Target, a bacterial protein with a flavin reductase-like domain: MHYQAGSDPRTLRDALGCFATGVTVVTTLDKAGRPVGLTANSFSSVSLDPPLILFCLARSSTNVDRFRQAEHFAINVLHIGQQPTSGVFARSQADRFQDVAWETWDTGAPILSGALASFECGTEQIVEAGDHLVIIGRVRRARFEPRRDPLLYFRGKYRRLHFS

Starting nanobody, numbered sequentially rather than by an antibody scheme: QVQLQESGGGLVQAGGSLRLSCAASGSDYDFLSMDWDRQAPGKQRELVATIFNDGSTKYADSVKGRFTISRDNAKNTVYLQMNSLKPEDTAVYYCNAPYLEPHFDSTEYWGQGTQVTVSS

Modelled complex:
Amino acid sequence: MHYQAGSDPRTLRDALGCFATGVTVVTTLDKAGRPVGLTANSFSSVSLDPPLILFCLARSSTNVDRFRQAEHFAINVLHIGQQPTSGVFARSQADRFQDVAWETWDTGAPILSGALASFECGTEQIVEAGDHLVIIGRVRRARFEPRRDPLLYFRGKYRRLHFS
Amino acid sequence: QVQLQESGGGLVQAGGSLRLSCAASGSDYDFLSMDWDRQAPGKQRELVATIFNDGSTKYADSVKGRFTISRDNAKNTVYLQMNSLKPEDTAVYYCNAPYLEPHFDSTEYWGQGTQVTVSS
């Protein structure tokens, strides 16, 4: 299957889906100090020195202003047992945090309890890029769980690791 | 294009039962969950029941023990079995399906709703 610019974006999405990813929930606080989160799999490393990571957020998202204005945010990498968590944060419901255990570290950004990894960030840079924002964060603190398998996403489907 | 179509609503006496269906079409991806929400006149929309991709379920406290969500993957259809209906269950019931765009963020799809009316 081939994609050409200006054609049906579905073919481009299918091509992007060939690159397997984890699944994340990105979290912050709104101006009233209420927790905000959404499911995304646009996570990438950027730099080790300074320590930078990114995610991408649709400009049409109901959360766009909250992240555009946020001084801090977190990226929470989900483990294989957290499929329900990925579903909870994929909804536009205003209070998703009643169903998921979370804590705070240094910034107030919600850290999802038991995630495979969490990265607490200060917002470093926001770049307008077509129909998305690229949100770059400077990592202040991170935690990972060494003994759990990731929740994977490949060709639009949840997957799990298989070791041979 | 993803479309969600609800059916099965109607008028029923208190204590009765109804089964709602939500058929999904046009989807190339797994949904992260399939949900039923409801909105009564003058009230905010509330989540009623969820079935997640791994088959686990969650219910609002007001419907626990009376409502059961289930899924038939072969038909790409989600059901809400509503038993022991009360006048307070009167609402428009909406099917909702979030999914994750590859390498982006989540998106939601909504049906147009089906009316459930429970008379006393």

The site took in helices, strands and loops of the target. The nanobody's CDR3 ran along target residues 38–41, CDR2 covered the helix around target Gly87, and CDR1 lay near target Gly156–Tyr158. Every structure and binding outcome described here was computed, and none was measured.

The first candidate, Phe52Tyr + Leu100Ala, was a far poorer predicted binder than the start. In CDR2, Phe52 had rested on target Pro84, Gly87 and Val88, while Leu100 in CDR3 had nestled among target Val23, Thr39, Ala40, Asn41 and Tyr153. The candidate could not be placed reliably. Alanine would leave much of leucine's space empty, but this pairing could not separate the swaps.

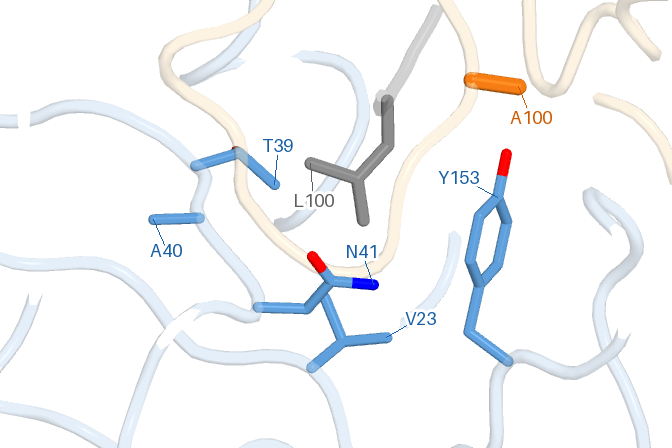
Leu100Ala, laid onto the starting pose near target Val23, Thr39 and Tyr153, with the old side chain gray, the new one orange and target residues blue. Dashes in these pictures mark polar contacts in a single prediction; the text counts only contacts that most of the models share.

Leu32Lys + Leu100Ile gave weaker predicted binding. Leu32 in CDR1 had touched target Ala90 and Tyr158, whereas lysine only grazed target Tyr153 and Gly156. Ile100 kept the backbone hydrogen bond to target Tyr153 and reached Tyr158, but left Val23 and Ala40. Either a charge on a nonpolar patch or isoleucine's different branching may have been costly.

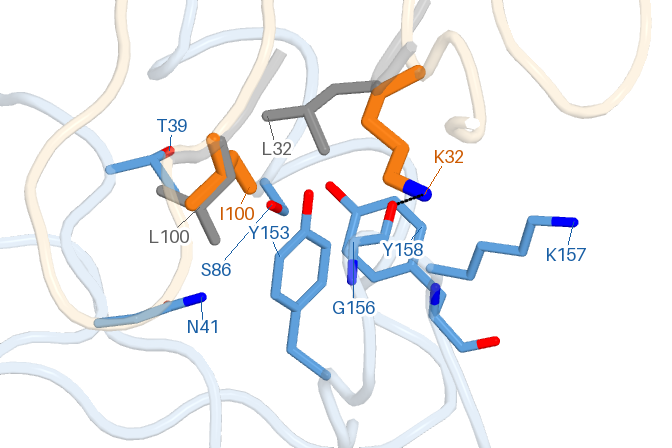
Leu32Lys + Leu100Ile, with target Thr39, Asn41, Tyr153 and Tyr158.

Tyr29Asp, in CDR1, left predicted binding about the same. Aspartate retained tyrosine's contact with target Gly156 and formed a salt bridge with target Arg13. The ring seemed dispensable, and the new charge pair brought no clear gain.

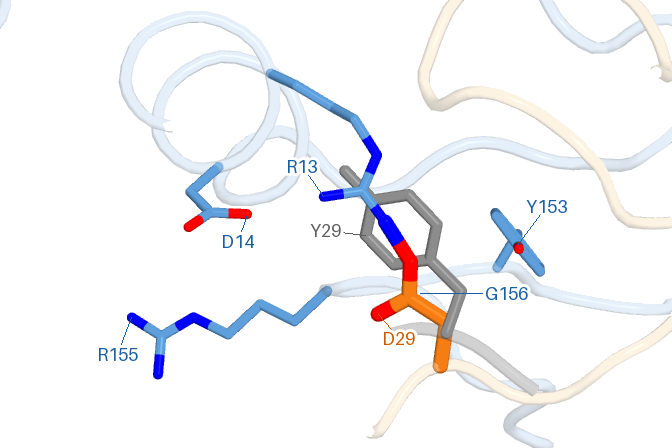
Tyr29Asp, with target Arg13 and Gly156.

Tyr29Trp was inferior by the score. The larger ring touched target Arg13 as well as Gly156, but binder Asp54 lost contacts with target Gln83 and Pro84, and binder Lys58 no longer lay against target Asp99. Extra bulk in CDR1 may have shifted CDR2.

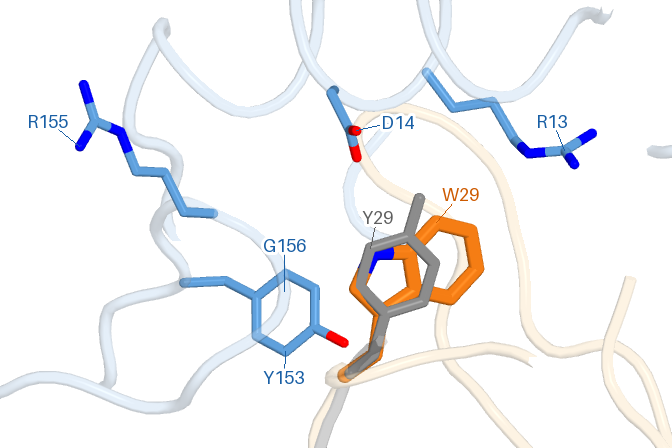
Tyr29Trp, with target Arg13, Arg155 and Gly156.

Asn53Gly + Asp105Gly scored level with the start. Asn53 in CDR2 had touched target Tyr158. Asp105 in CDR3 had lain against target Leu38 and Ala40, hydrogen-bonding to His132 and the backbone of Ala58. The glycines made only glancing contacts, so neither original side chain appeared essential.

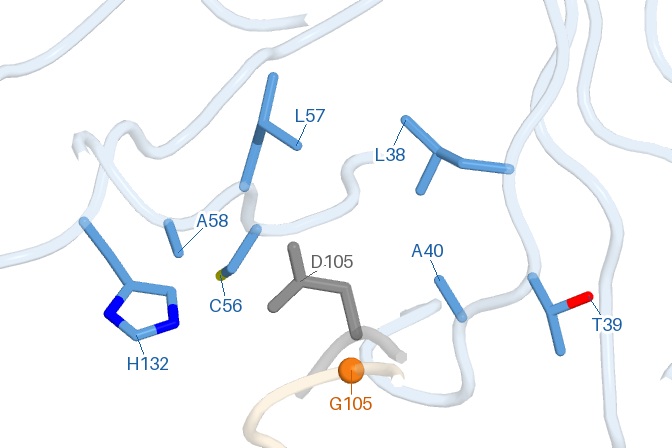
Asp105Gly, with target Leu38, Ala40, Ala58 and His132.

Asp105Ile was a poorer predicted binder, and its position on the target was uncertain. Since glycine had been tolerated, losing aspartate's hydrogen bonds was an unlikely explanation by itself. A branched, nonpolar side chain may have crowded the space or constrained the loop.

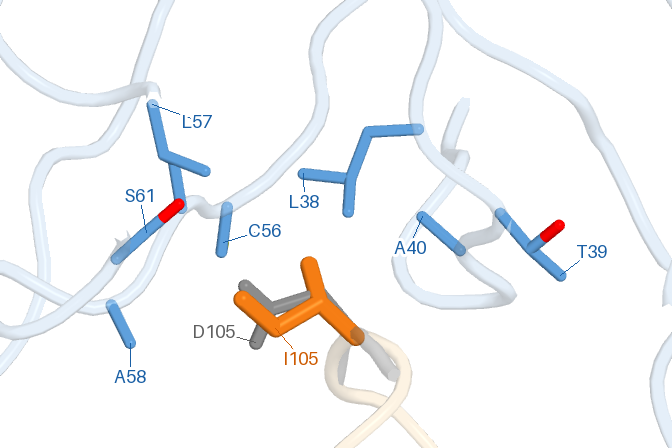
Asp105Ile, with target Leu38, Ala40 and Ala58.

With Pro98Gly, in CDR3, predicted binding was stronger. Proline had sat against target Ala90, while glycine merely brushed Ala90 and Arg91. Binder Ser33 now touched target Gly87 and hydrogen-bonded to its backbone, although binder Asp30 lost its backbone bond to target Gly156. Removing the rigid ring may have let the loops settle more comfortably. This became the best design so far.

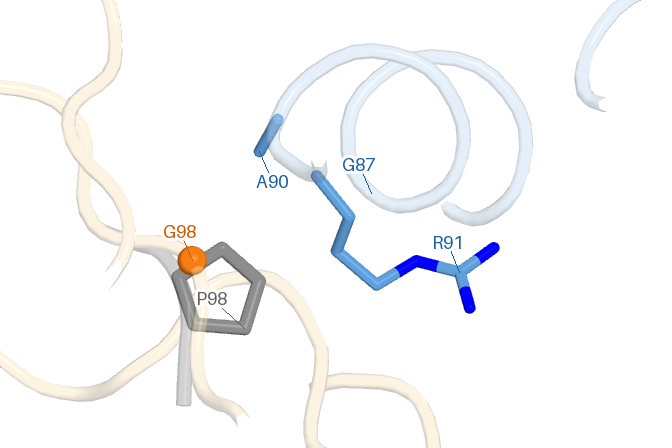
Pro98Gly, with target Gly87, Ala90 and Arg91.

On that background, Tyr29Asp + Ser33Ala was superior by the score. Tyr29 had hydrogen-bonded to target Asp14 and touched Arg155 and Gly156; aspartate kept only the Gly156 contact. Ala33 stayed against target Gly87 and Arg91 without serine's hydrogen bonds.

Nearby, binder Asp30 regained its backbone bond to target Gly156. Binder Asp28 gave up a salt bridge with target Arg10, but escaped the like charge of Asp14 and bonded through its backbone to Lys157. A better seated CDR1 could explain the gain, though neither swap was tested alone on this background. Both joined Gly98 in the best design so far, the parent of the following candidates.

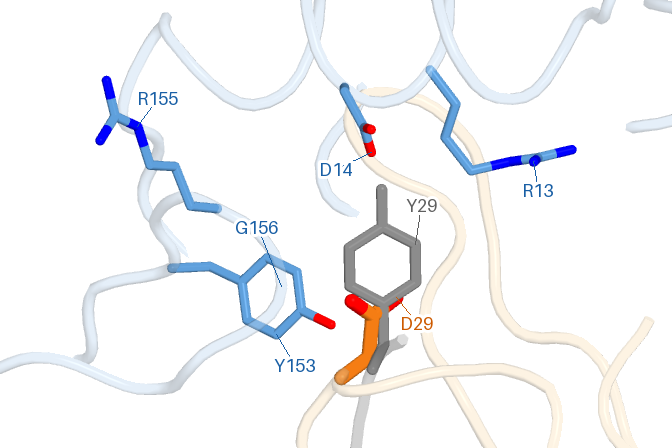
Tyr29Asp, with target Arg13, Asp14, Arg155 and Gly156.

Asp30Asn made little difference to predicted binding. The salt bridge to target Lys157 disappeared, but asparagine still lay against Lys157 and Tyr158 and kept the hydrogen bonds to the backbones of Gly156 and Tyr158. Shape and hydrogen bonding seemed to matter more here than charge.

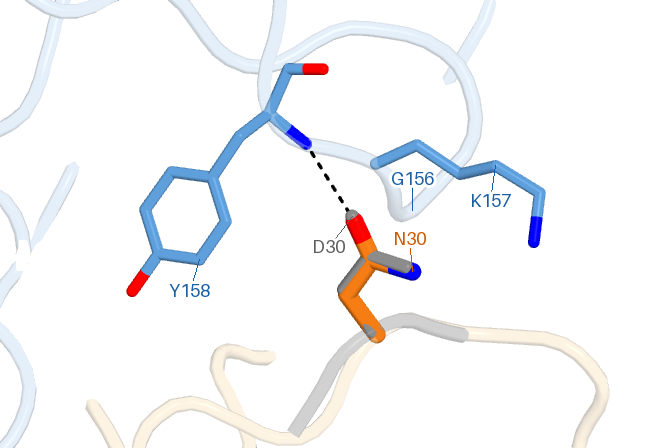
Asp30Asn, with target Gly156, Lys157 and Tyr158.

Asn53Gly + Asp105Gln was neither better nor poorer as a predicted binder. Gly53 lost asparagine's contact with target Tyr158 and its backbone bond to Gln83. Gln105, like aspartate, touched target Leu38 and Leu57 and bonded to the backbone of Ala58, and it added a bond to His132. A longer polar side chain apparently fitted, without net benefit in this pair.

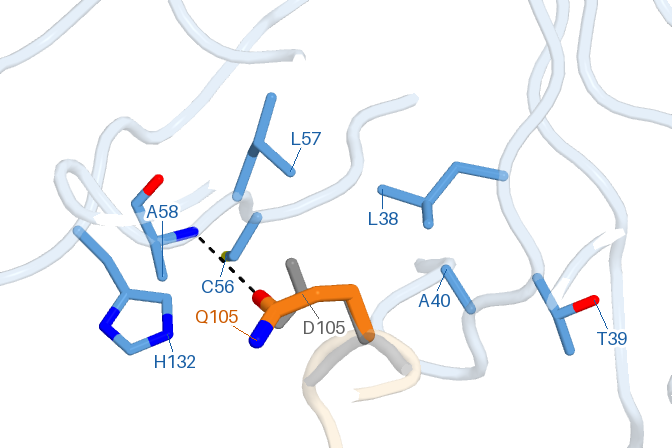
Asp105Gln, with target Leu38, Leu57, Ala58 and His132.

For Leu32Thr, the score was essentially unchanged. Threonine no longer reached target Thr39 and Ser86, but preserved the contacts with Ala90 and Tyr158 and the backbone bond to Gln83. A smaller uncharged residue seemed sufficient for this patch.

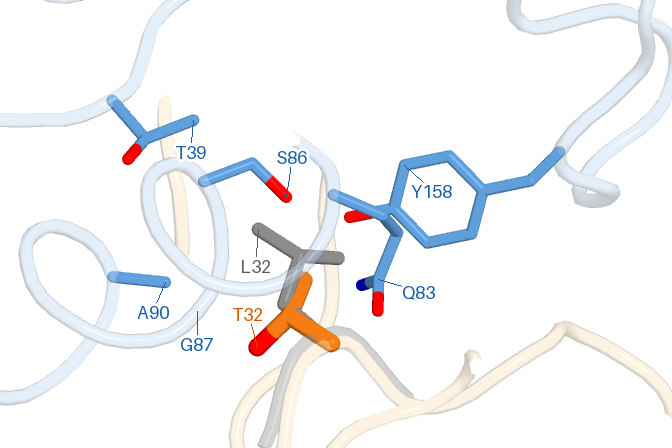
Leu32Thr, with target Thr39, Gln83, Ser86, Ala90 and Tyr158.

Asp29Tyr + Asn53Ser weakened predicted binding. Ser53 still touched target Tyr158 and hydrogen-bonded to Gln83. The restored tyrosine again met target Asp14 and Arg155, while binder Asp28 returned to the vicinity of Asp14 and binder Asp30 lost its backbone bond to target Gly156. This reversal suggested that the ring disfavored the newer CDR1 arrangement, although serine's share remained unknown.

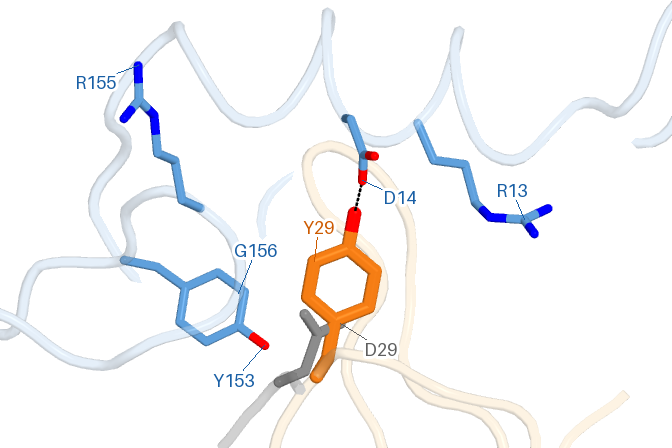
Asp29Tyr, with target Asp14, Arg155 and Gly156.

Gly98Asn + Asp105Ser was inferior by the score to the best design so far. Asn98 made fuller contact with target Ala90 than glycine had. Ser105 stayed against target Leu38 and Ala40 but lost Leu57 and the bond to Ala58. Given the earlier gain from glycine at 98 and the tolerance of glycine at 105, renewed bulk at 98 was a plausible but unproven cause.

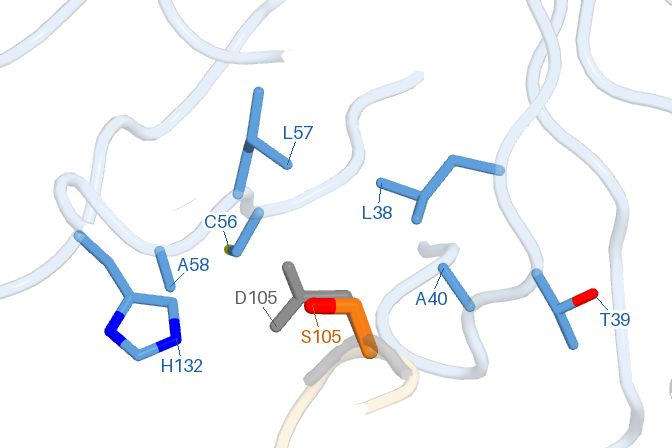
Asp105Ser, with target Leu38, Ala40, Leu57 and Ala58.

Predicted binding was much weaker with Phe52Pro. Phenylalanine had covered target Pro84, Gly87 and Val88, whereas proline scarcely reached Gly87, and binder residues 32 and 53 lost their backbone bonds to target Gln83. Glycine leaves an open spot on a helix that suits a flat ring. Proline probably left it bare and may also have distorted CDR2.

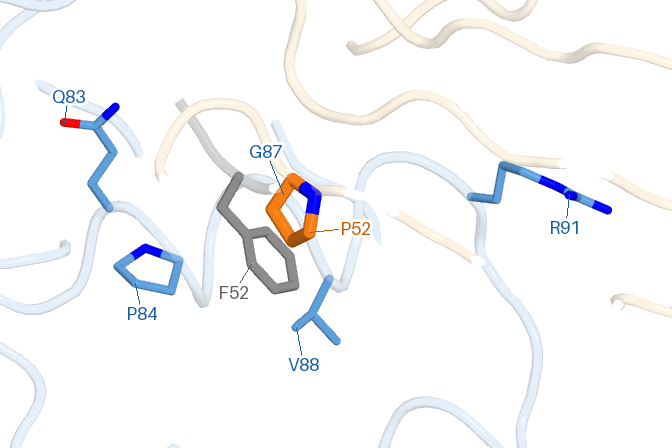
Phe52Pro, with target Pro84, Gly87 and Val88.

Phe104Trp, in CDR3, produced a poorer predicted binder. Like phenylalanine, tryptophan touched target Leu16 and His132 and made backbone hydrogen bonds with Asn41 and Ser42. The contacts did not explain the decline, though the larger ring may have fitted less well.

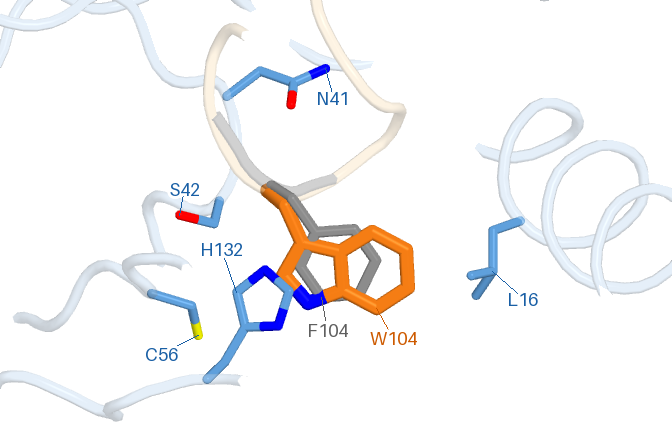
Phe104Trp, with target Leu16, Asn41, Ser42 and His132.

Phe52Tyr on its own held predicted binding roughly steady. Tyrosine covered target Pro84, Gly87 and Val88 as phenylalanine had, supporting the need for a flat ring. It also pointed to Leu100Ala as the likelier cause of the first candidate's drop, although the backgrounds differed.

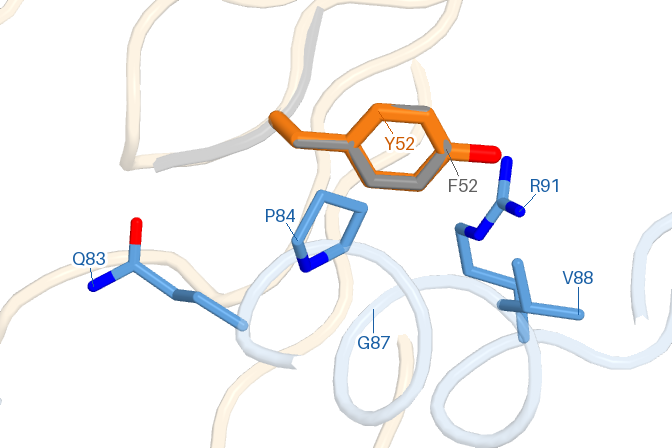
Phe52Tyr, with target Pro84, Gly87 and Val88.

The best design overall carried Tyr29Asp + Ser33Ala + Pro98Gly. It was a far better predicted binder than the start, with a confidently modelled interface.

Final sequence: QVQLQESGGGLVQAGGSLRLSCAASGSDDDFLAMDWDRQAPGKQRELVATIFNDGSTKYADSVKGRFTISRDNAKNTVYLQMNSLKPEDTAVYYCNAGYLEPHFDSTEYWGQGTQVTVSS

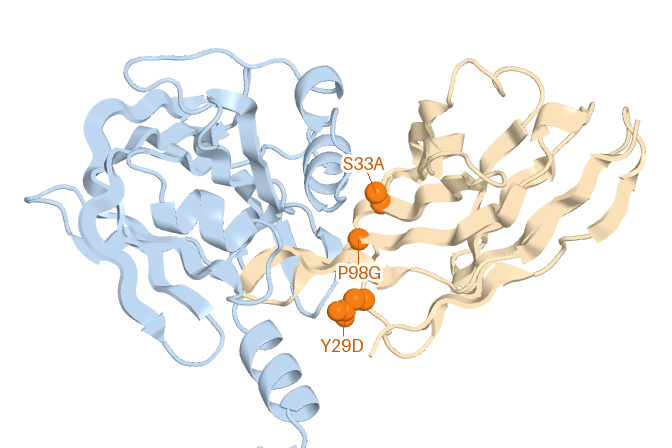
The final complex, with the target pale blue, the binder pale orange and side chains that differ from the start as orange spheres.

For this target, the predictions favored an aromatic residue at binder position 52, phenylalanine or tyrosine, over the target's Pro84–Val88 helix. They favored phenylalanine at 104 beside target Leu16 and His132, and probably leucine at 100 between target Thr39 and Tyr153. Backbone hydrogen bonds from CDR3 to target Thr39, Asn41 and Ser42 supported the modelled interface. So did the untested salt bridges from binder Asp35, Lys58 and Glu101 to target Arg91, Asp99 and Arg13, respectively.

The predicted gains came with smaller residues: glycine at binder position 98, then aspartate at 29 together with alanine at 33. Position 30 accepted aspartate or asparagine, and 32 accepted leucine or threonine. Position 105 took aspartate, or glycine or glutamine alongside Gly53. The predictions argued against proline at 52 or 98, tryptophan at 29 or 104, and isoleucine at 105. Less certainly, because these came in pairs, they also disfavored lysine at 32, asparagine at 98, and alanine or isoleucine at 100.